Client: The target is the DNA/RNA-binding protein Alba from Nitrososphaerota: MTSENSNKSNITEERNIIFIGTKPIMSYVSATLTQLSTRPSITIKARGKRITQAVDVSQMIVKRMDTVGYVISDVRISSDSLTSQDGKQRNVSNMEIDITKE

The starting minibinder is: NKKEKEIKKEIKKIEKEIKNELKKIKKKNPNHKKIVFALEIVLEMMEKDEYFGMTLEEKLEFAKDILKKVKALDKGDFKAFKKATEDIVNN

Predicted complex (target, then binder):
């Protein structure tokens, strides 16, 4: 019979991820600040040219929240191979920035 | 520019309203202390015109969105508050 990869029995897993998209940077700053008020950590993710914005958001938060104990606890970088519509492979940089309360 | 002056005036009015609402929430419901603190930081950035390259129209829309969030929090409408946050978080 079919074997399904399901995580439904493991409902305690939770991802607090903000993906940097096309909205103004201040929208991501405000979202991250308000999420951190109720969560112990958040991950900011970005690809390609948006990586600069992810760094900006994380730094704005850490500098304003340093007396509260929020720090950048991890930074992960990688590169993905993506196939464009023209069939060519392209490398796209990824960045993940974890902000955690100590 | 007369239109630009009117928009700037409206933004300052909204900032004042956000400040007043946050003061009310802070006194009324100490369980919201952490959320209020985060929103006060956002308001401080707005008051210092730290919008990081937003146009005047984008600033107005952002200010309106923050006020909507704060009013939802004041009313205890957590569904509306969560929805506004989820729209940004989930993109």

Consultant: All structures and binding effects here are computed, not measured, and may be mistaken.

Client: What about tryptophan in place of the binder's Ala38, which touches target Leu33, and arginine in place of Glu58, which grazes target Pro24?

Consultant: The pair is predicted to weaken binding greatly. No reliable complex emerges, so crowding by tryptophan is only a guess.

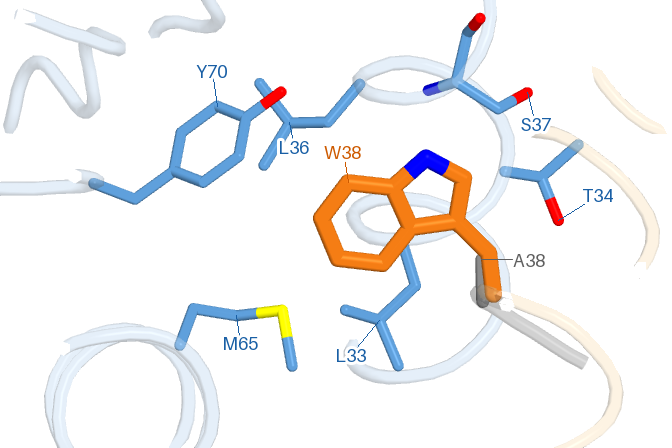
Tryptophan in place of Ala38 near target Leu33, with old side chains gray, new ones orange and target residues blue. These views use one predicted model apiece and draw its polar contacts as dashes; some don't hold up in repeat predictions, and the text doesn't count them.

Client: Take leucine in place of Ile35, phenylalanine in place of Met54, asparagine in place of Lys69 and tyrosine in place of Val89. The originals meet target Thr38, Pro24/Met26, Ser30/Thr34 (barely) and Ile18, respectively.

Consultant: This design badly underperforms in silico, with no trustworthy pose to explain why.

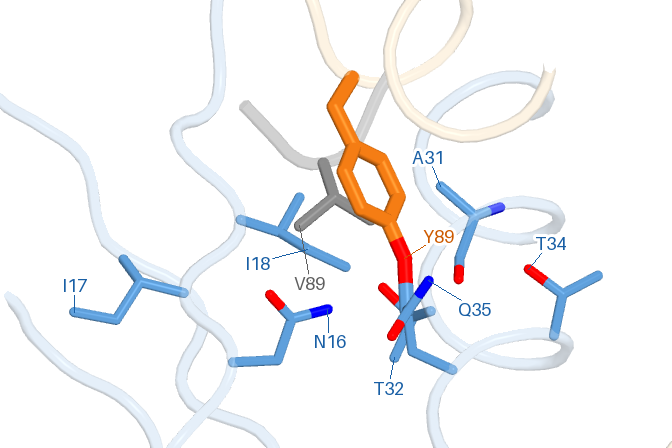
Tyrosine in place of Val89, near target Ile18.

Client: Consider threonine in place of Ile35, tyrosine in place of Phe52, tyrosine in place of Asp74 and leucine in place of Ile88. Ile35 touches target Thr38, Phe52 Met26/Met60, and Ile88 Ser27; Asp74 has no steady partner.

Consultant: These are predicted to boost binding, and become the template for further mutations. Thr35 hydrogen-bonds to target Ser37, Tyr52 contacts Ile25/Met60, and Leu88's backbone bonds to Ser27; Tyr74 stays unengaged. Satisfying those serine hydroxyls may help, though no mutation is isolated.

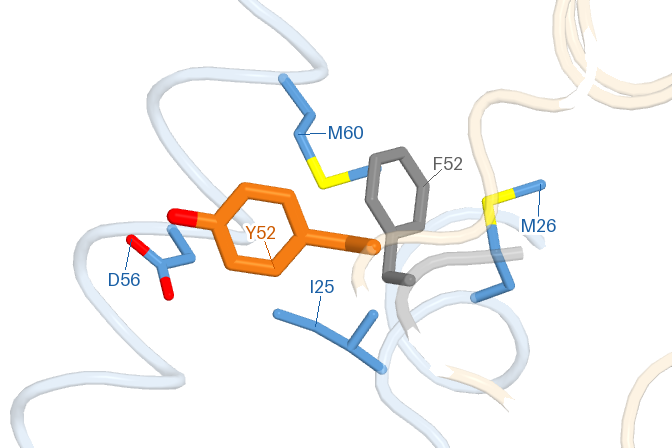
Tyrosine in place of Phe52, near target Ile25 and Met60.

Client: How about threonine in place of Ala38, tyrosine in place of Glu50, glutamine in place of Lys69 and tryptophan in place of Val89? On the target, Ala38 touches Leu33/Thr34, Glu50 salt-bridges Arg64, Lys69 hydrogen-bonds Thr34 and Val89 meets Tyr28.

Consultant: Expect reduced affinity. Gln69 keeps the hydrogen bond and Trp89 adds target Ile18 and Ala31, but Thr38 loses Thr34 and Tyr50 forfeits the salt bridge, a plausible cost.

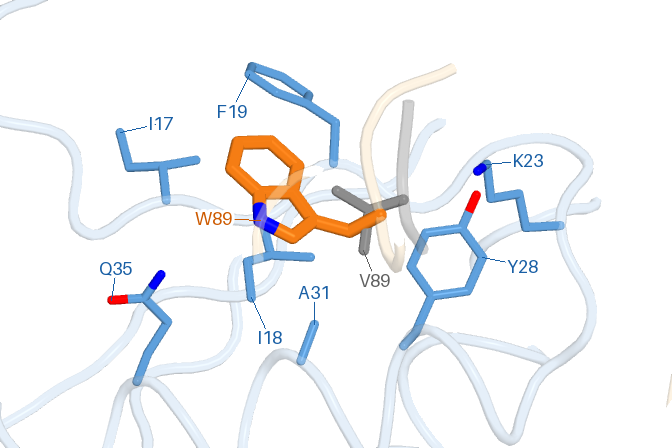
Tryptophan in place of Val89, near target Ile18, Tyr28 and Ala31.

Client: And tyrosine in place of Met45, which lies against target Met26, Val29 and Arg64, plus tyrosine in place of Asn90, which brushes Lys23?

Consultant: They are predicted to diminish binding. Tyr45 bonds to target Met60's backbone but leaves Val29, while Tyr90 reaches Ile17 and Phe19. Binder Ala38 and Lys69 lose target Thr34, perhaps outweighing those gains.

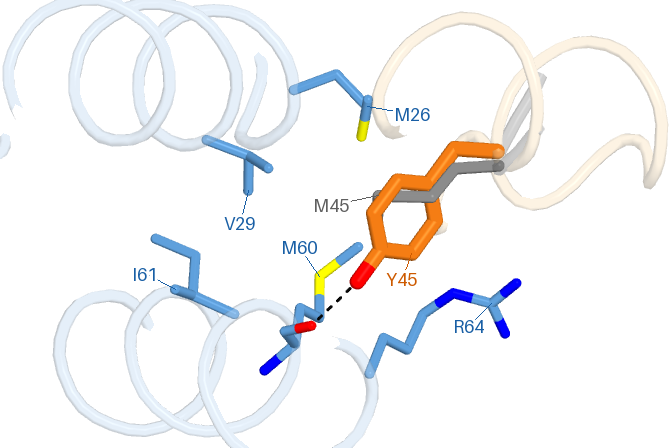
Tyrosine in place of Met45, near target Met26, Met60 and Arg64.

Client: Next come tyrosine in place of Ala38, valine in place of Leu39, alanine in place of Lys48 and glutamate in place of Leu88. The originals adjoin target Leu33/Thr34, Thr34, the like-charged Arg64 and Ser27, respectively.

Consultant: The set is predicted to be highly deleterious. Tyr38 reaches target Met65 and Tyr70, and Glu88 bonds to Lys23 and Ser27, but binder positions 38, 39 and 69 all lose Thr34. Bulk at 38 may pry the helices apart.

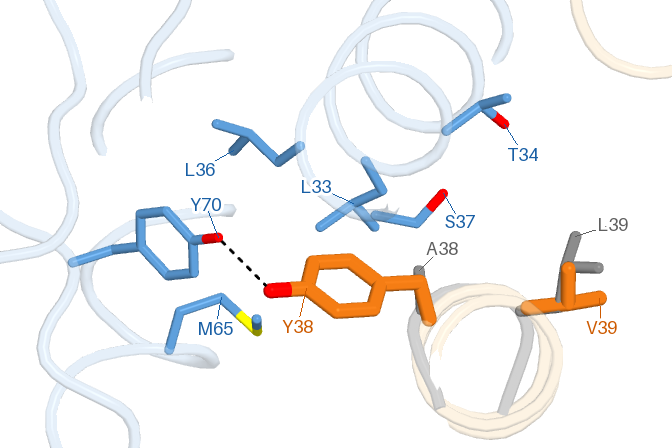
Tyrosine in place of Ala38 and valine in place of Leu39, near target Leu33 and Thr34.

Client: What of methionine in place of Phe37, aspartate in place of Glu58, isoleucine in place of Val89 and proline in place of Asn90? The originals touch target Met65/Val68, Pro24, Tyr28 and, faintly, Lys23.

Consultant: Predicted binding weakens sharply. Asp58 keeps target Pro24 and Pro90 finds Phe19, but Ile89 leaves Tyr28 and Met37 holds nothing steadily. Uncovering the hydrophobic Met65/Val68 patch probably contributes.

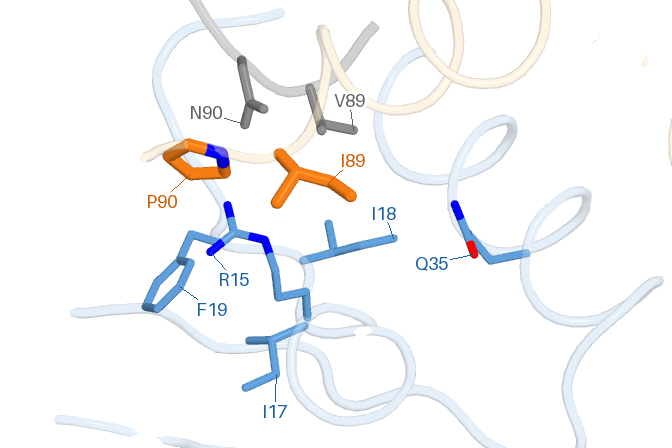
Isoleucine in place of Val89 and proline in place of Asn90 near target Ile17 and Phe19, with the old binder overlaid on the new pose.

Client: Suppose we put glutamine in place of Glu44, which lacks steady contacts, and leucine in place of Glu50, target Arg64's partner.

Consultant: That is expected to reduce affinity severely. Gln44 stays idle and Leu50 merely skims target Met26 and Arg64. Removing both negative charges beside that arginine is the likely cause.

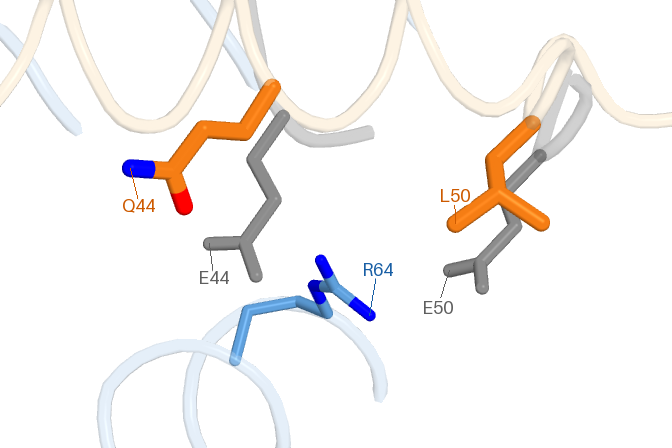
Leucine in place of Glu50 and glutamine in place of Glu44, near target Arg64.

Client: And aspartate in place of Glu44, with glutamate in place of Met54, which rests on target Pro24 and Met26?

Consultant: This design outperforms the template in silico and replaces it. Asp44 salt-bridges target Arg64, while Glu54 keeps Pro24 and hydrogen-bonds to Met26's backbone. Carboxylates suit exposed backbone amides near a helix's start, so either mutation could be responsible.

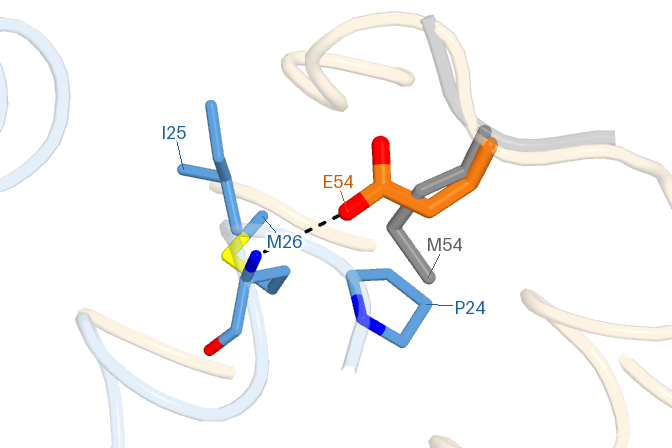
Glutamate in place of Met54, near target Pro24 and Met26.

Client: What about phenylalanine in place of Lys82, against like-charged target Arg15, and serine in place of Thr85, against Ala31?

Consultant: The prediction is weaker binding. Neither newcomer holds a steady contact, so lost packing may outweigh any relief from repulsion.

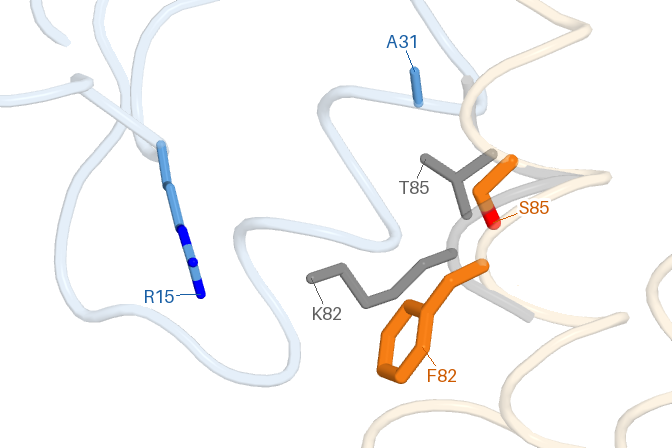
Phenylalanine in place of Lys82 and serine in place of Thr85, near target Arg15 and Ala31.

Client: Take lysine in place of Tyr51, which covers target Met26, and valine in place of Leu88, at Ser27.

Consultant: These are predicted to diminish binding markedly. Lys51 disengages, and Val88 shifts to target Tyr28/Ala31. Losing both aromatic cover and the Ser27 bond could explain it.

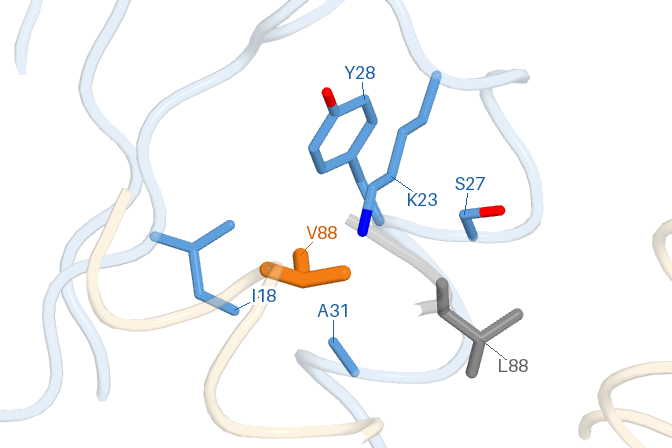
Valine in place of Leu88 near target Ser27, Tyr28 and Ala31, with the old binder overlaid on the new pose.

Client: How about aspartate in place of Glu54, at target Pro24/Met26, and tyrosine in place of Leu88, at Ser27?

Consultant: They underperform substantially in silico. Asp54 bonds to the backbone of target Ile25 and Met26; Tyr88 adds Lys23/Ala31 but drops the Ser27 bond. Binder helix 2 loses contacts with target Ser37 and Thr34, suggesting disturbed seating.

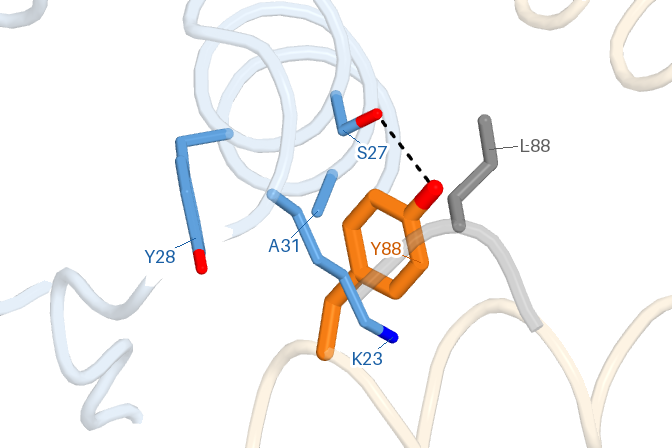
Tyrosine in place of Leu88 near target Lys23, Ser27 and Ala31, with the old binder overlaid on the new pose.

Client: And aspartate in place of Met45, against target Met26/Val29/Arg64, with histidine in place of Leu88, at Ser27?

Consultant: Expected affinity falls steeply, and no dependable pose remains. Burying a charge beside target Met26 and Val29 might be the problem.

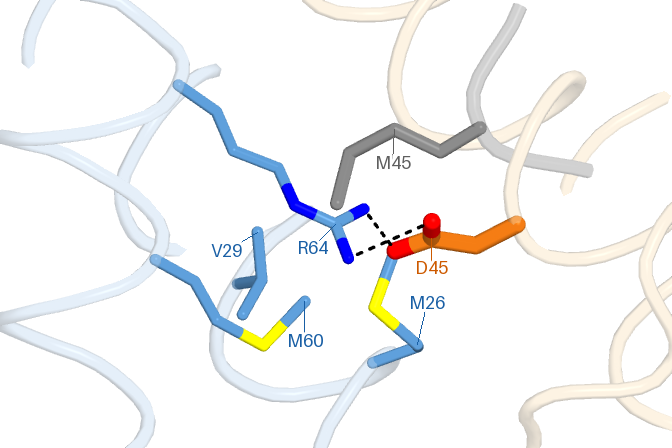
Aspartate in place of Met45, near target Met26, Val29 and Arg64.

Client: Consider tryptophan in place of Tyr51, on target Met26, and glutamine in place of Thr85, on Ala31.

Consultant: The pair is predicted to be very deleterious. Trp51 retains target Met26, and Gln85 trades Ala31 for a hydrogen bond to Thr34. These contacts don't explain so large a drop.

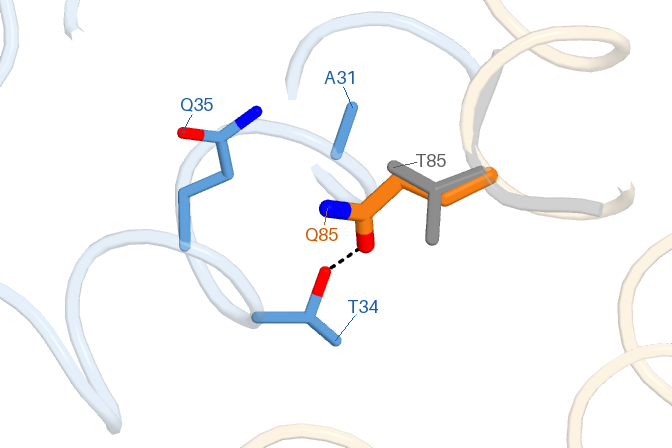
Glutamine in place of Thr85, near target Ala31 and Thr34.

Client: What of leucine in place of Glu54, bonded to target Met26's backbone, and phenylalanine in place of Val89, on Tyr28?

Consultant: Binding is predicted to weaken considerably. Leu54 touches target Met26 but cannot supply that bond, while Phe89 moves toward Ile17, Ile18 and Gln35. Binder Lys69 also releases target Thr34, so lost polar anchors may matter.

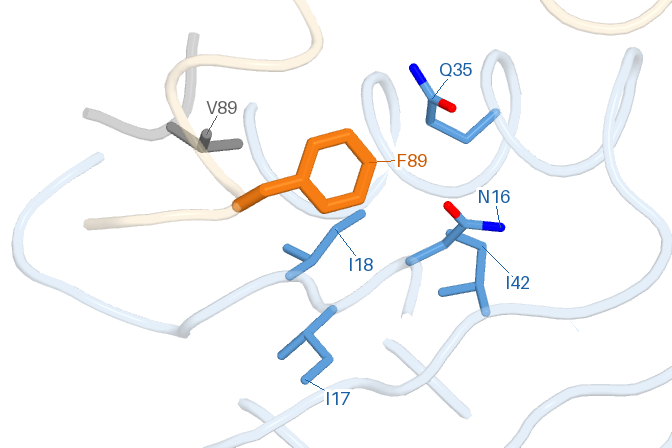
Phenylalanine in place of Val89 near target Ile17, Ile18 and Gln35, with the old binder overlaid on the new pose.

Client: Take alanine in place of Lys33, phenylalanine in place of Leu39, methionine in place of Glu54 and serine in place of Gly76. Leu39 touches target Thr34 and Glu54 Pro24/Met26; the others lack steady partners.

Consultant: This design heavily underperforms in silico. Phe39 and Met54 keep those neighbors, but the bond to target Met26 disappears and the binder shifts, possibly pushed by the larger Phe39.

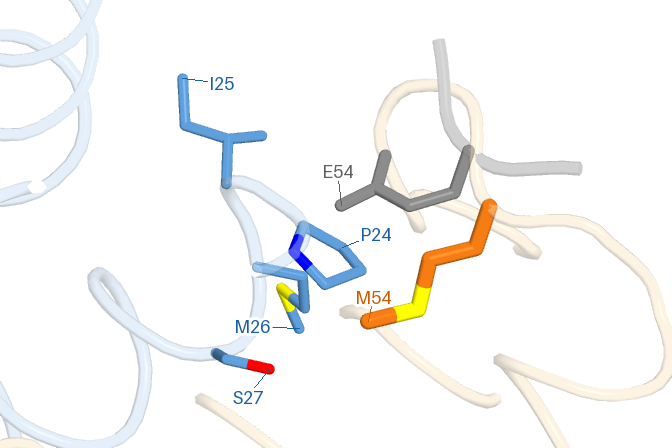
Methionine in place of Glu54, near target Pro24 and Met26.

Client: And tyrosine in place of Lys34, on target Ser37, with phenylalanine in place of Leu88, at Ser27?

Consultant: They are expected to reduce affinity. Tyr34 keeps target Ser37, and Phe88 spreads over Lys23, Tyr28 and Ala31. The likely price is the Ser27 bond and the hold of binder Ala38 and Lys69 on target Thr34.

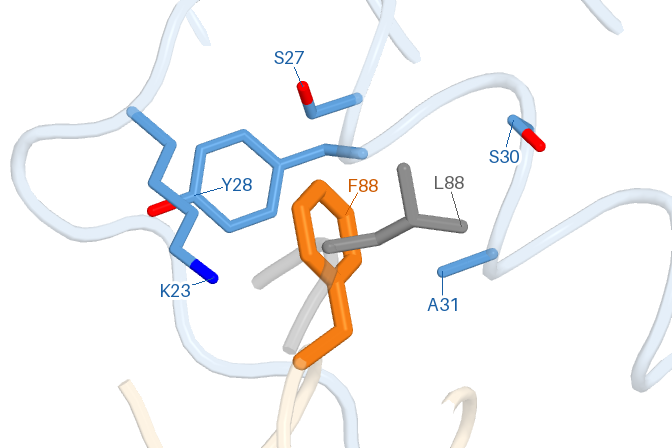
Phenylalanine in place of Leu88, near target Lys23, Ser27 and Tyr28.

Client: What about glycine in place of Ala38, asparagine in place of Leu39, leucine in place of Tyr52 and histidine in place of Phe62? The originals contact target Leu33/Thr34, Thr34, Ile25/Asp56/Met60 and Met26/Ser27/Ser30, respectively.

Consultant: A large loss of binding is predicted. His62 hydrogen-bonds to target Ser30, but Gly38 and Asn39 largely disengage, and Leu52 lacks tyrosine's bond to Asp56. Thinner hydrophobic packing probably contributes.

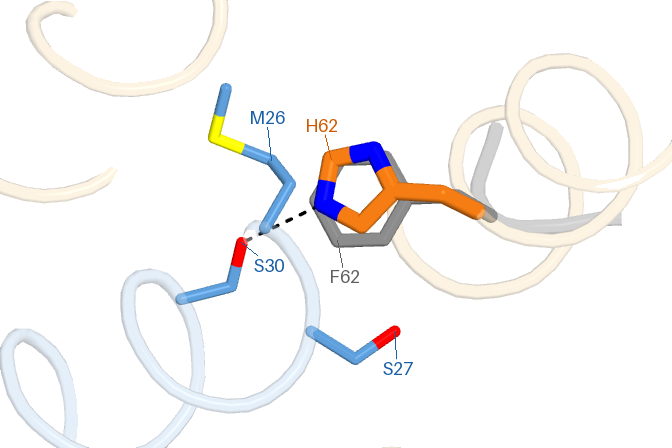
Histidine in place of Phe62, near target Met26, Ser27 and Ser30.

Client: And glutamine in place of Met45, against target Met26/Val29/Arg64, with tyrosine in place of Phe62, against Met26/Ser27/Ser30?

Consultant: These are predicted to be strongly deleterious, leaving no credible pose. Both add polarity around target Met26, which may be poorly tolerated.

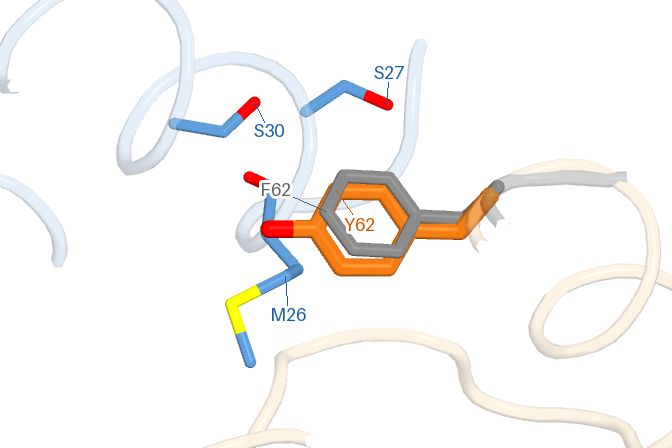
Tyrosine in place of Phe62 near target Met26, Ser27 and Ser30, with the variant overlaid on the earlier pose.

Client: Which design comes out best?

Consultant: The template carrying Thr35, Asp44, Tyr52, Glu54, Tyr74 and Leu88, which far outperforms the start in silico: NKKEKEIKKEIKKIEKEIKNELKKIKKKNPNHKKTVFALEIVLDMMEKDEYYGETLEEKLEFAKDILKKVKALYKGDFKAFKKATEDLVNN

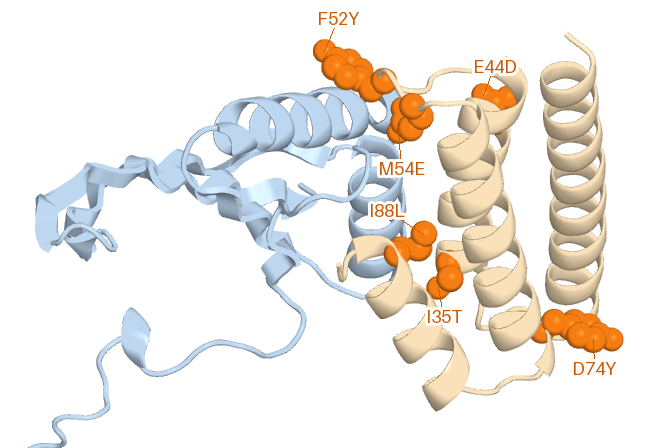
The final complex, with the target pale blue, the binder pale orange and changed side chains as orange spheres.

Client: So what does this target want?

Consultant: The predictions favor hydrophobic cover from binder Met45, Tyr51 and Phe62 around target Met26, Phe37 on Met65/Val68, and compact Ala38 with Leu39 at Leu33/Thr34. Polar anchors complete the interface: binder Asp44 and Glu50 at target Arg64, Glu54 at Met26's backbone, Tyr52 at Asp56, Thr35 at Ser37, Lys69 at Thr34 and Leu88's backbone at Ser27.

They disfavor bulk at binder position 38, polar replacements at 45 or 62, aromatics at 88 or 89, and removing the acids near target Arg64. Extra contacts often come at the expense of those with target Thr34. Because mutations always arrive in groups, each preference remains an inference.